# Side-chain recognition in a minibinder for beta-phosphoglucomutase

The target is beta-phosphoglucomutase from Planctomycetia: MPPTAVLFDFDGVIADTENYHVAAWQRTLIRMGWELADEAAAPSAEMDDRAFAAELFAARGLDEADVEGWVRKKQDLTVQMIRLHPRIYLGVAELFRALSGRARLAVVSTTWRENVEAFLDAAGLADAVELIVAKEDEAAPKPAPDAYLLALERLGAAPADAIAVEHSPEGLAAASAAGLPRLAVGHRRERGDWIGEARFVPSFEDLAEVLEQLGFSERKPS

The starting design is an 86-residue minibinder: MSEEEAQEILNNLKAVKEDLKRGDEKKLKENFVTVGYKAPMYMKNEPQYFEVLRLLDKAEDAYNEGNYDKFLEILDEIEEEVKKAV

Computed backbone of the complex, before any changes:
């Protein structure tokens, strides 16, 4: 039975923009007068902005009242880069087009709604996506199942009738804990133990293979 | 960094200078932000990377203050750092 809903992770699945978060922080820290050569040179793209700022500012004895202003500045740079360069993984637009009218599409992300919305608008994908579950919506982040359970609830979909598309061990664990079938996409990461029992595609470039792994019947060429 | 990647950044810097001459503020901002996107993409492992980020912020400040002579001077400094990374 083909799924009626496909629940896409955002960063590392749809959007190839994780480096924008790192660069935005690096530029923000330079604006603060910090030397980047040593301490803050490589914040993780996956680290929560407020958690990162809180650790760094606390270590430096900086005023907590200033943290939100600098997080806002970092966020503005991130969104600006996204809007100008919504770097999309190859095959995503074609996949979304192929799924249109066949399944309901949701984005289930640990990033801010503003990032997802800006990206989908700039990439011309917003009309295809029915639902966004973003960082603001989740009670607990991945690998907790909370975001996927919320997406299923809002869609009125049973886990067995949906499939999650993920790129990370944490995301796959969240989807598994929510009872979802899973498709792992590698893009730049090779197949390996991180996939567990998920199905796998190396990228979305082979649309027919991706559709098959999602559980859809063959799509005839036009 | 490859010569091709460096040339992409240098082309964007050249475009910023041309946009300034034309008074095309929108194109200038787009091309300038594009340098800010490509530097982390191509240069993050180069010793020149953080100096380029610092120069980008200084250039932005000069532009926003209307100090276009300083802005252009800083763009030349960025070009020199990019060339060193090849």
């Amino acid at each position: 039975m083909p799924p009626t809903a496909v629940l896409f992770d955002f960063d590392g699945v749809i959007a190839d923009t994780e480096n924008y978060h790192v660069a935005a922080w690096q530029r923000t820290l330079i604006r603060m007068g910090w030397e980047l050569a040593d301490e803050a040179a490589a914040p993780s793209a996956e680290m929560d902005d407020r958690a990162f700022a809180a650790e760094l500012f606390a270590a430096r004895g900086l005023d907590e009242a200033d943290v939100e202003g600098w997080v806002r500045k970092k966020q503005d740079l991130t969104v600006q880069m996204i809007r100008l360069h919504p770097r999309i993984y190859l095959g995503v637009a074609e996949l979304f087009r192929a799924l249109s009218g066949r399944a309901r599409l949701a984005v289930v992300s640990t990033t801010w709604r503003e990032n997802v919305e800006a990206f989908l608008d700039a990439a011309g994908l917003a009309d295809a996506v029915e639902l966004i579950v973003a960082k603001e919506d989740e009670a607990a982040p991945k690998p907790a199942p909370d975001a996927y359970l919320l997406a299923l609830e809002r869609l009125g979909a049973a886990p067995a009738d949906a499939i999650a598309v993920e790129h990370s061990p944490e995301g796959l664990a969240a989807a598994s804990a929510a009872g979802l079938p899973r498709l792992a996409v590698g893009h730049r990461r090779e197949r390996g133990d991180w996939i567990g029992e998920a199905r796998f595609v190396p990228s979305f470039e082979d649309l027919a293979e991706v559709l098959e792994q999602l559980g859809f019947s063959e799509r005839k060429p036009s | 960094m490859s010569e091709e990647e460096a040339q992409e950044i240098l082309n964007n810097l050249k475009a910023v200078k041309e946009d300034l001459k034309r008074g095309d503020e929108k194109k200038l901002k787009e091309n300038f932000v594009t340098v800010g996107y490509k530097a982390p993409m191509y240069m993050k492992n180069e010793p020149q990377y953080f100096e380029v980020l610092r120069l980008l912020d200084k250039a932005e400040d000069a532009y926003n203050e209307g100090n276009y002579d300083k802005f252009l001077e800083i763009l030349d400094e960025i070009e020199e750092e990019v060339k060193k990374a090849v």

The site is largely helical. The binder's helix 2 lies against target residues Y20, A23, Q80, L84 and H85, while its helix 3 meets target Q26, I30, L36 and the positively charged pair R27 and R31.

All structures and outcomes here are computed predictions, with no measured affinities behind them. Each mutant is made from, and compared with, the template: the best design up to that point.

## E30→Q and R54→K

Binder E30, in helix 2, rests against target L84, and binder R54, in helix 3, against target I30. I'd call this pair of substitutions a predicted loser for binding, and the template stays.

The mutant has no reliably modelled placement on the target. One substitution removes a charge and the other reshapes a charged side chain, but their effects cannot be separated.

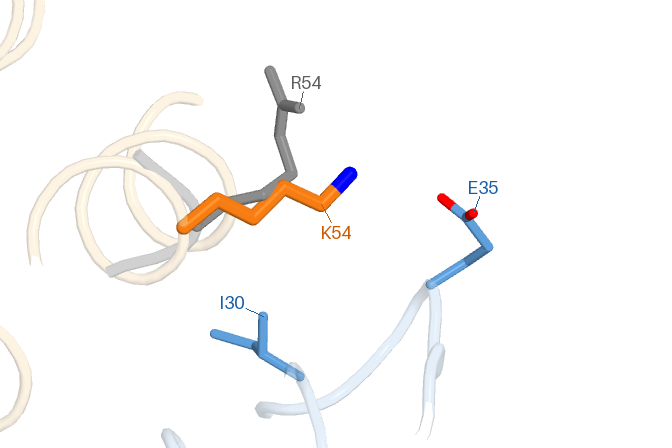
R54→K beside target I30 and E35, with the old side chain gray, the new one orange and target residues blue. These views use one predicted model apiece and draw its polar contacts as dashes; the text goes by what most predictions agree on, which may be fewer bonds.

## F50→M and L53→F

In helix 3, binder F50 touches target Q26, L36, A37 and A41, while binder L53 lies against target R27 and I30. Put simply, the mutant is expected to stick less tightly, and it is set aside.

Its position on the target is uncertain. Both side chains remain hydrophobic, so shape may matter: a rigid ring at 53 might crowd a space that suits leucine.

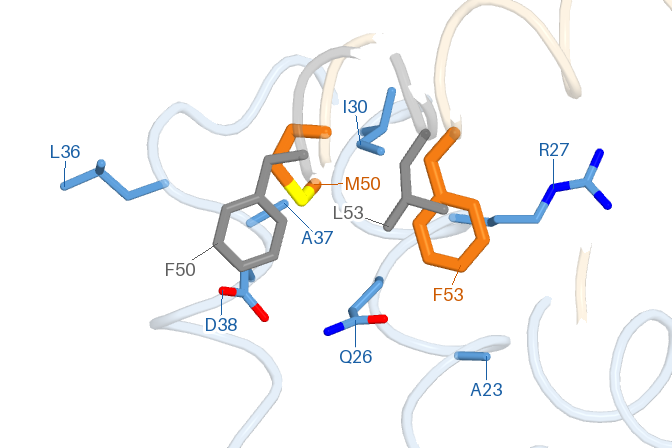
F50→M and L53→F among target Q26, R27, I30 and L36.

## E30→K and R54→Q

These substitutions replace the binder side chains that meet target L84 and I30, respectively. If they are introduced, the predicted verdict is severe impairment, so neither is kept.

No dependable complex emerges. Lysine reverses the charge at 30 and glutamine removes it at 54, yet the original contacts are with nonpolar residues and offer no clear explanation.

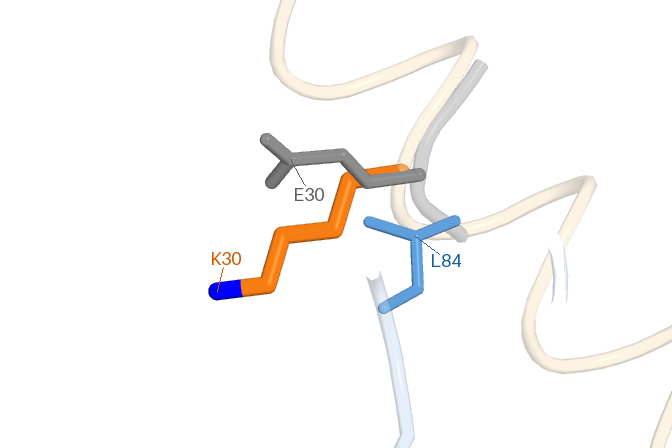
E30→K near target L84, with the mutant overlaid on the template's pose.

## E60→Y and D61→Y

In helix 3, binder E60 forms salt bridges with target R27 and R31, and binder D61 with R31. When introduced together, the tyrosines greatly impair predicted binding and are discarded.

The mutant finds no convincing orientation. Aromatic rings can stack against arginine, but they cannot balance its charge. Lost charge pairing and added bulk are both plausible causes.

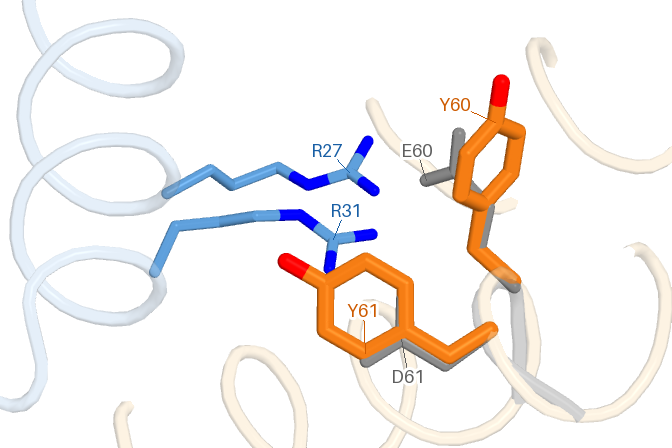
E60→Y and D61→Y facing target R27 and R31, with the mutant overlaid on the template's pose.

## T34→N

Binder T34, in helix 2, both hydrogen-bonds to target H85 and nestles against it. The T34→N mutant, modelled with the target, is seemingly a weaker binder, so threonine stays.

Its contacts cannot be assigned with confidence. Asparagine can form hydrogen bonds, but it probably fails to reproduce threonine's compact pairing of a hydroxyl and a methyl group.

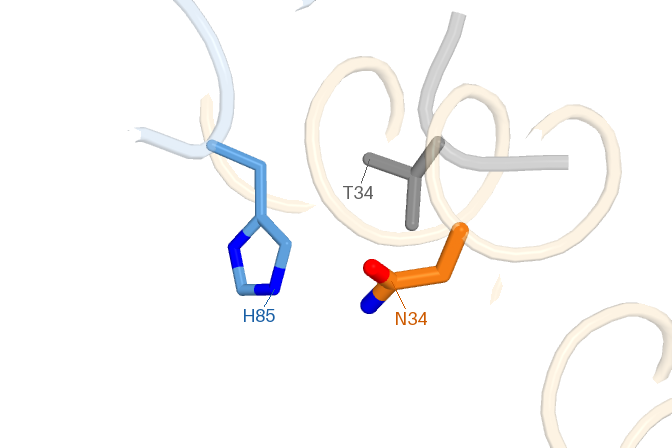
T34→N next to target H85.

## E65→K

Binder E65, in helix 3, has no lasting contact with the target. Prediction places E65→K below the template, which is retained.

The modelled binding arrangement is unreliable, and direct contacts do not explain why. A charge reversal could act through longer-range electrostatics or through the binder's own fold.

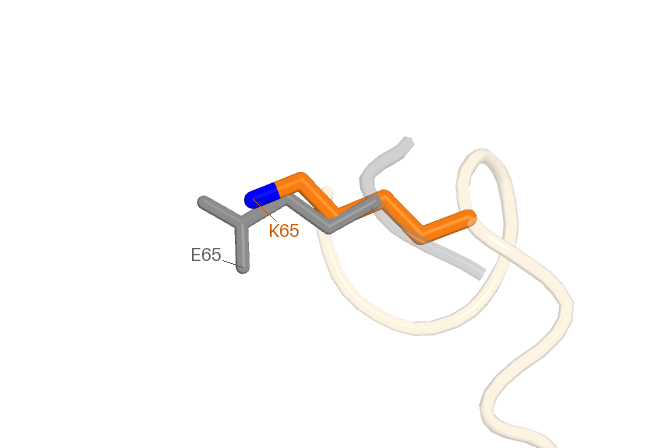
E65→K, with no target residue close enough to draw.

## M41→D

Binder M41, in helix 2, only grazes target N19 and R87. I'd call M41→D a heavy loser in predicted binding, and it is dropped.

No trustworthy placement results, despite the nearby arginine. Aspartate may be too short to pair with it, and is costly to shield from water. It also favors a helix less than methionine does.

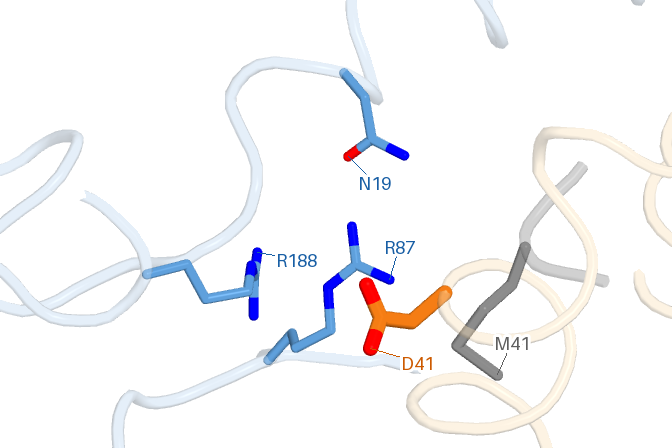
M41→D near target N19, R87 and R188.

## P40→Y and K58→E

Binder P40, in helix 2, touches target A23, whereas binder K58, in helix 3, makes no persistent target contact. Put simply, this mutant is predicted to stick far more tightly, and it becomes the template.

Y40 keeps the contact with target A23 and extends to N19, while E58 stays out of contact. Elsewhere, binder V33 gains target M81, F50 gains target I30, and D57 hydrogen-bonds to the backbone of target R31. Tyrosine's larger surface and the removal of a helical proline may seat the binder better, although the charge reversal could also contribute.

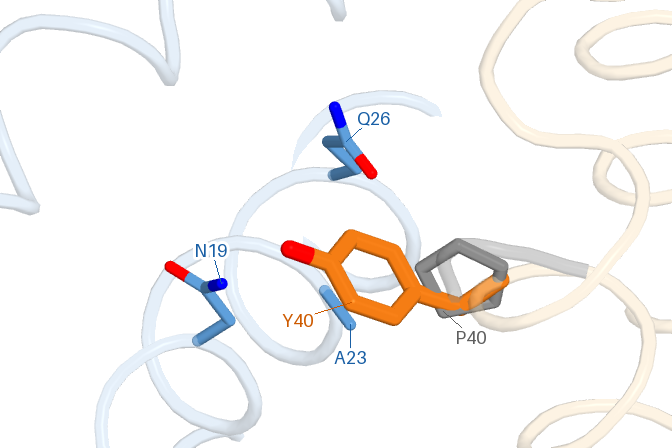
P40→Y beside target N19, A23 and Q26.

## K83→E

Binder K83 lies in helix 4, clear of the target. If K83→E is introduced, the predicted verdict is essentially no change, and the template stands.

Glutamate makes no steady contact either, consistent with a position that has little role in recognition.

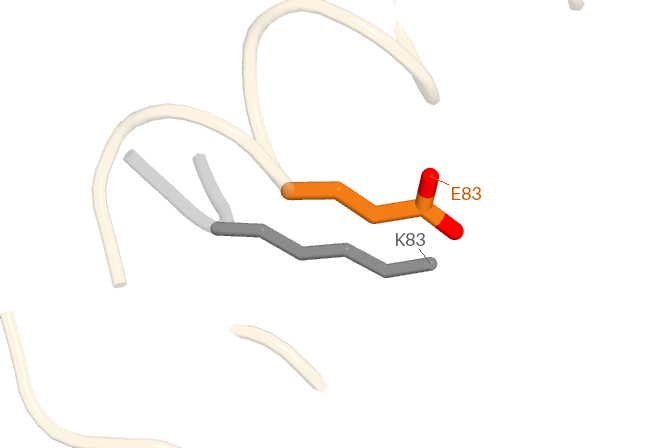
K83→E, with no target residue within drawing range.

## T34→S

Binder T34 still supplies both a hydrogen bond and close packing to target H85. When introduced into the template, T34→S impairs predicted binding and is not kept.

Serine preserves the hydrogen bond but loses the packing. Together with the asparagine result, this suggests that threonine's methyl group matters alongside its hydroxyl.

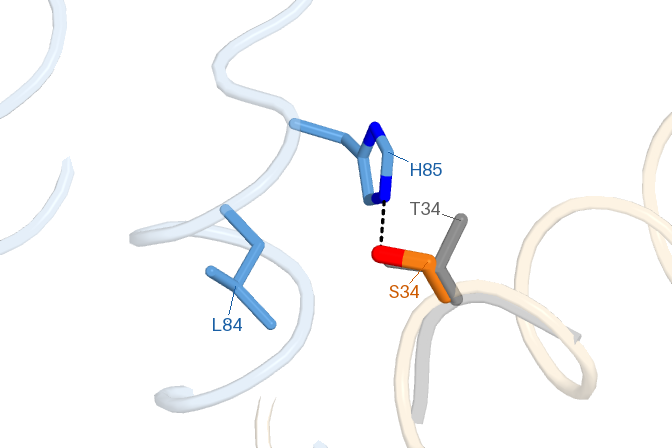
T34→S beside target L84 and H85.

## D57→S

Binder D57, in helix 3, forms salt bridges with target R27 and R31, and also leans on R31 and hydrogen-bonds to its backbone. The D57→S mutant is seemingly a stronger binder in the model, and it becomes the template.

Serine merely brushes target I30 and R31. Binder V33 gains target L77 and binder L56 gains target R27, while F50 loses target Q26 and I30, and R54 also loses I30. These exchanges do not clearly account for the gain. With binder E60 already serving both arginines, a small neutral residue may let the helices settle more comfortably.

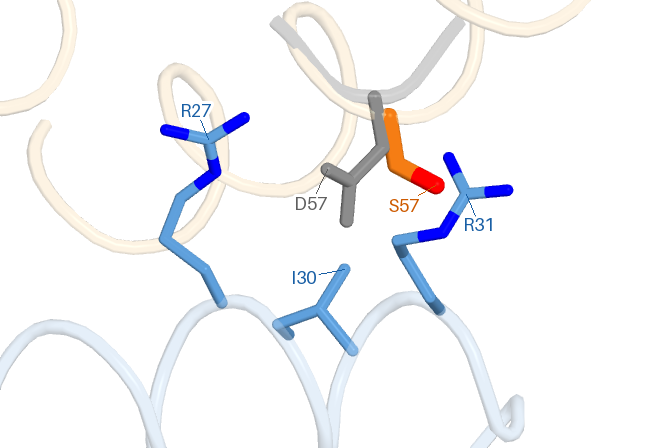
D57→S facing target R27, I30 and R31.

## F32→M and K83→E

Binder F32, in helix 2, makes glancing contact with target R27, and binder K83 has no steady partner on the target. Prediction places this mutant above the template, and both substitutions carry forward.

M32 also only skims R27, and E83 remains out of contact. Binder F50 recovers target Q26, while binder L56 loses target R27. Because K83→E alone was neutral on an earlier template, methionine is the likelier contributor, perhaps by adjusting how the binder's helices pack.

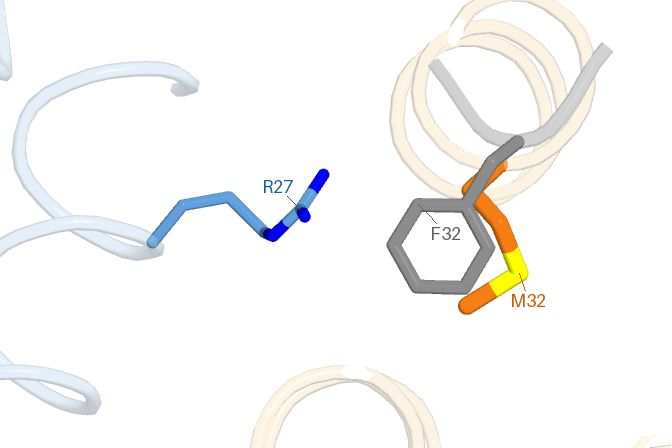
F32→M near target R27.

## F50→M and E60→D

Binder F50 now rests on target Q26 and L36, and binder E60 bridges target R27 and R31. I'd call this pair neutral for predicted binding, so the template is unchanged.

M50 shifts to target I30, A37 and D38, and the shorter D60 keeps both salt bridges. Position 60 seems to accept either acid. The tolerance of methionine here also casts suspicion on L53→F in the earlier pairing, though the templates differ.

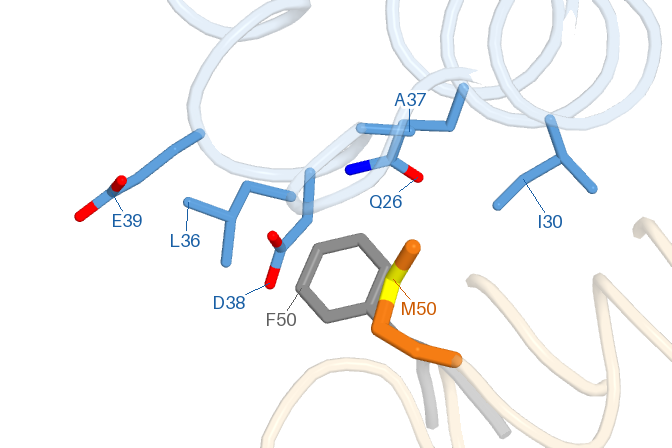
F50→M among target Q26, I30, L36, A37 and D38.

## Y37→F and F50→Y

Binder Y37, in helix 2, hydrogen-bonds to target Y20 and lies against Y20, H85 and R87; binder F50 touches target Q26 and L36. Put simply, the mutant is expected to stick about as tightly as before, and it is not adopted.

F37 keeps the packing with target Y20 and H85 but loses the hydrogen bond and R87. Y50 hydrogen-bonds to target Q26 and the backbone of D38, and touches L36, A37 and D38. Either the gains offset the losses, or neither hydroxyl matters much.

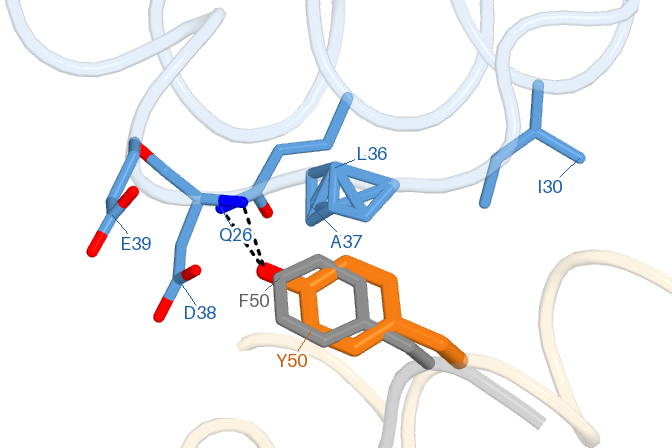
F50→Y among target Q26, I30, L36, A37 and D38.

## Y37→N and S57→E

Binder Y37 engages target Y20, H85 and R87, while binder S57 lightly touches target I30 and R31. If both substitutions are introduced, the predicted verdict is severe impairment, and the template stays.

The mutant has no credible docked position. Asparagine removes the ring that phenylalanine preserved, and glutamate restores an acid where serine was preferred to aspartate. Either or both could be responsible.

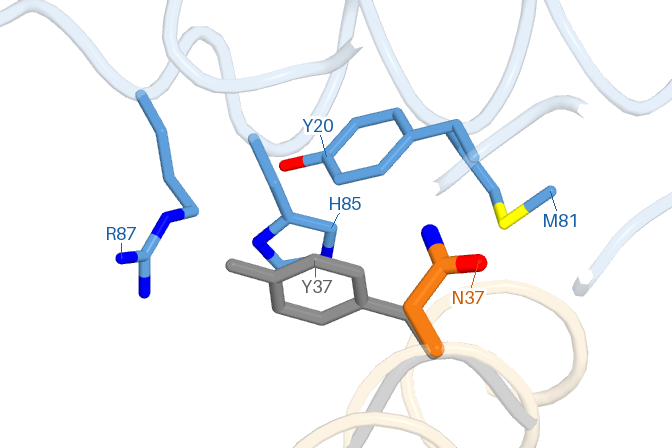
Y37→N near target Y20, M81, H85 and R87, with the mutant overlaid on the template's pose.

## What this target wants from a binder

The best design carries F32→M, P40→Y, D57→S, K58→E and K83→E. It is predicted to bind far better than the starting design, through a confidently modelled interface.

Its sequence is: MSEEEAQEILNNLKAVKEDLKRGDEKKLKENMVTVGYKAYMYMKNEPQYFEVLRLLSEAEDAYNEGNYDKFLEILDEIEEEVEKAV

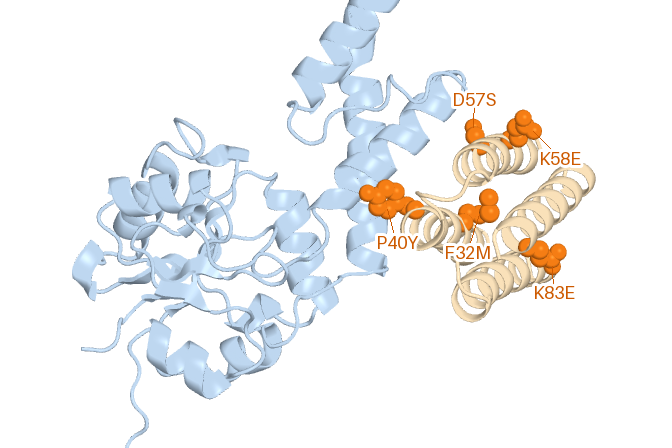
The final complex, with the target pale blue, the binder pale orange and side chains that differ from the start as orange spheres.

On the binder's helix 2, the predictions favor close packing with well-placed polar groups. V33 covers target L77, Q80, M81 and L84, with binder E30 also against L84. Position 34 prefers threonine for target H85, and position 37 appears to need an aromatic ring for target Y20 and H85. Binder Y40 spans target N19 and A23, and binder M41 meets target R87.

On helix 3, binder Y49 hydrogen-bonds to target Q26 and binder L53 packs against target R27 and I30. Position 50 appears to accept phenylalanine, methionine or tyrosine. The target's R27 and R31 are best served by an acid at binder position 60 and a small neutral residue at 57.

The predictions argue against aspartate at 41, serine or asparagine at 34, lysine at 65, and tyrosines replacing the acids at 60 and 61. Paired substitutions also counsel caution over changing E30 and R54, enlarging L53 or removing the ring at 37. An opposite charge nearby is not sufficient reason to place an acid; the side chain must also fit.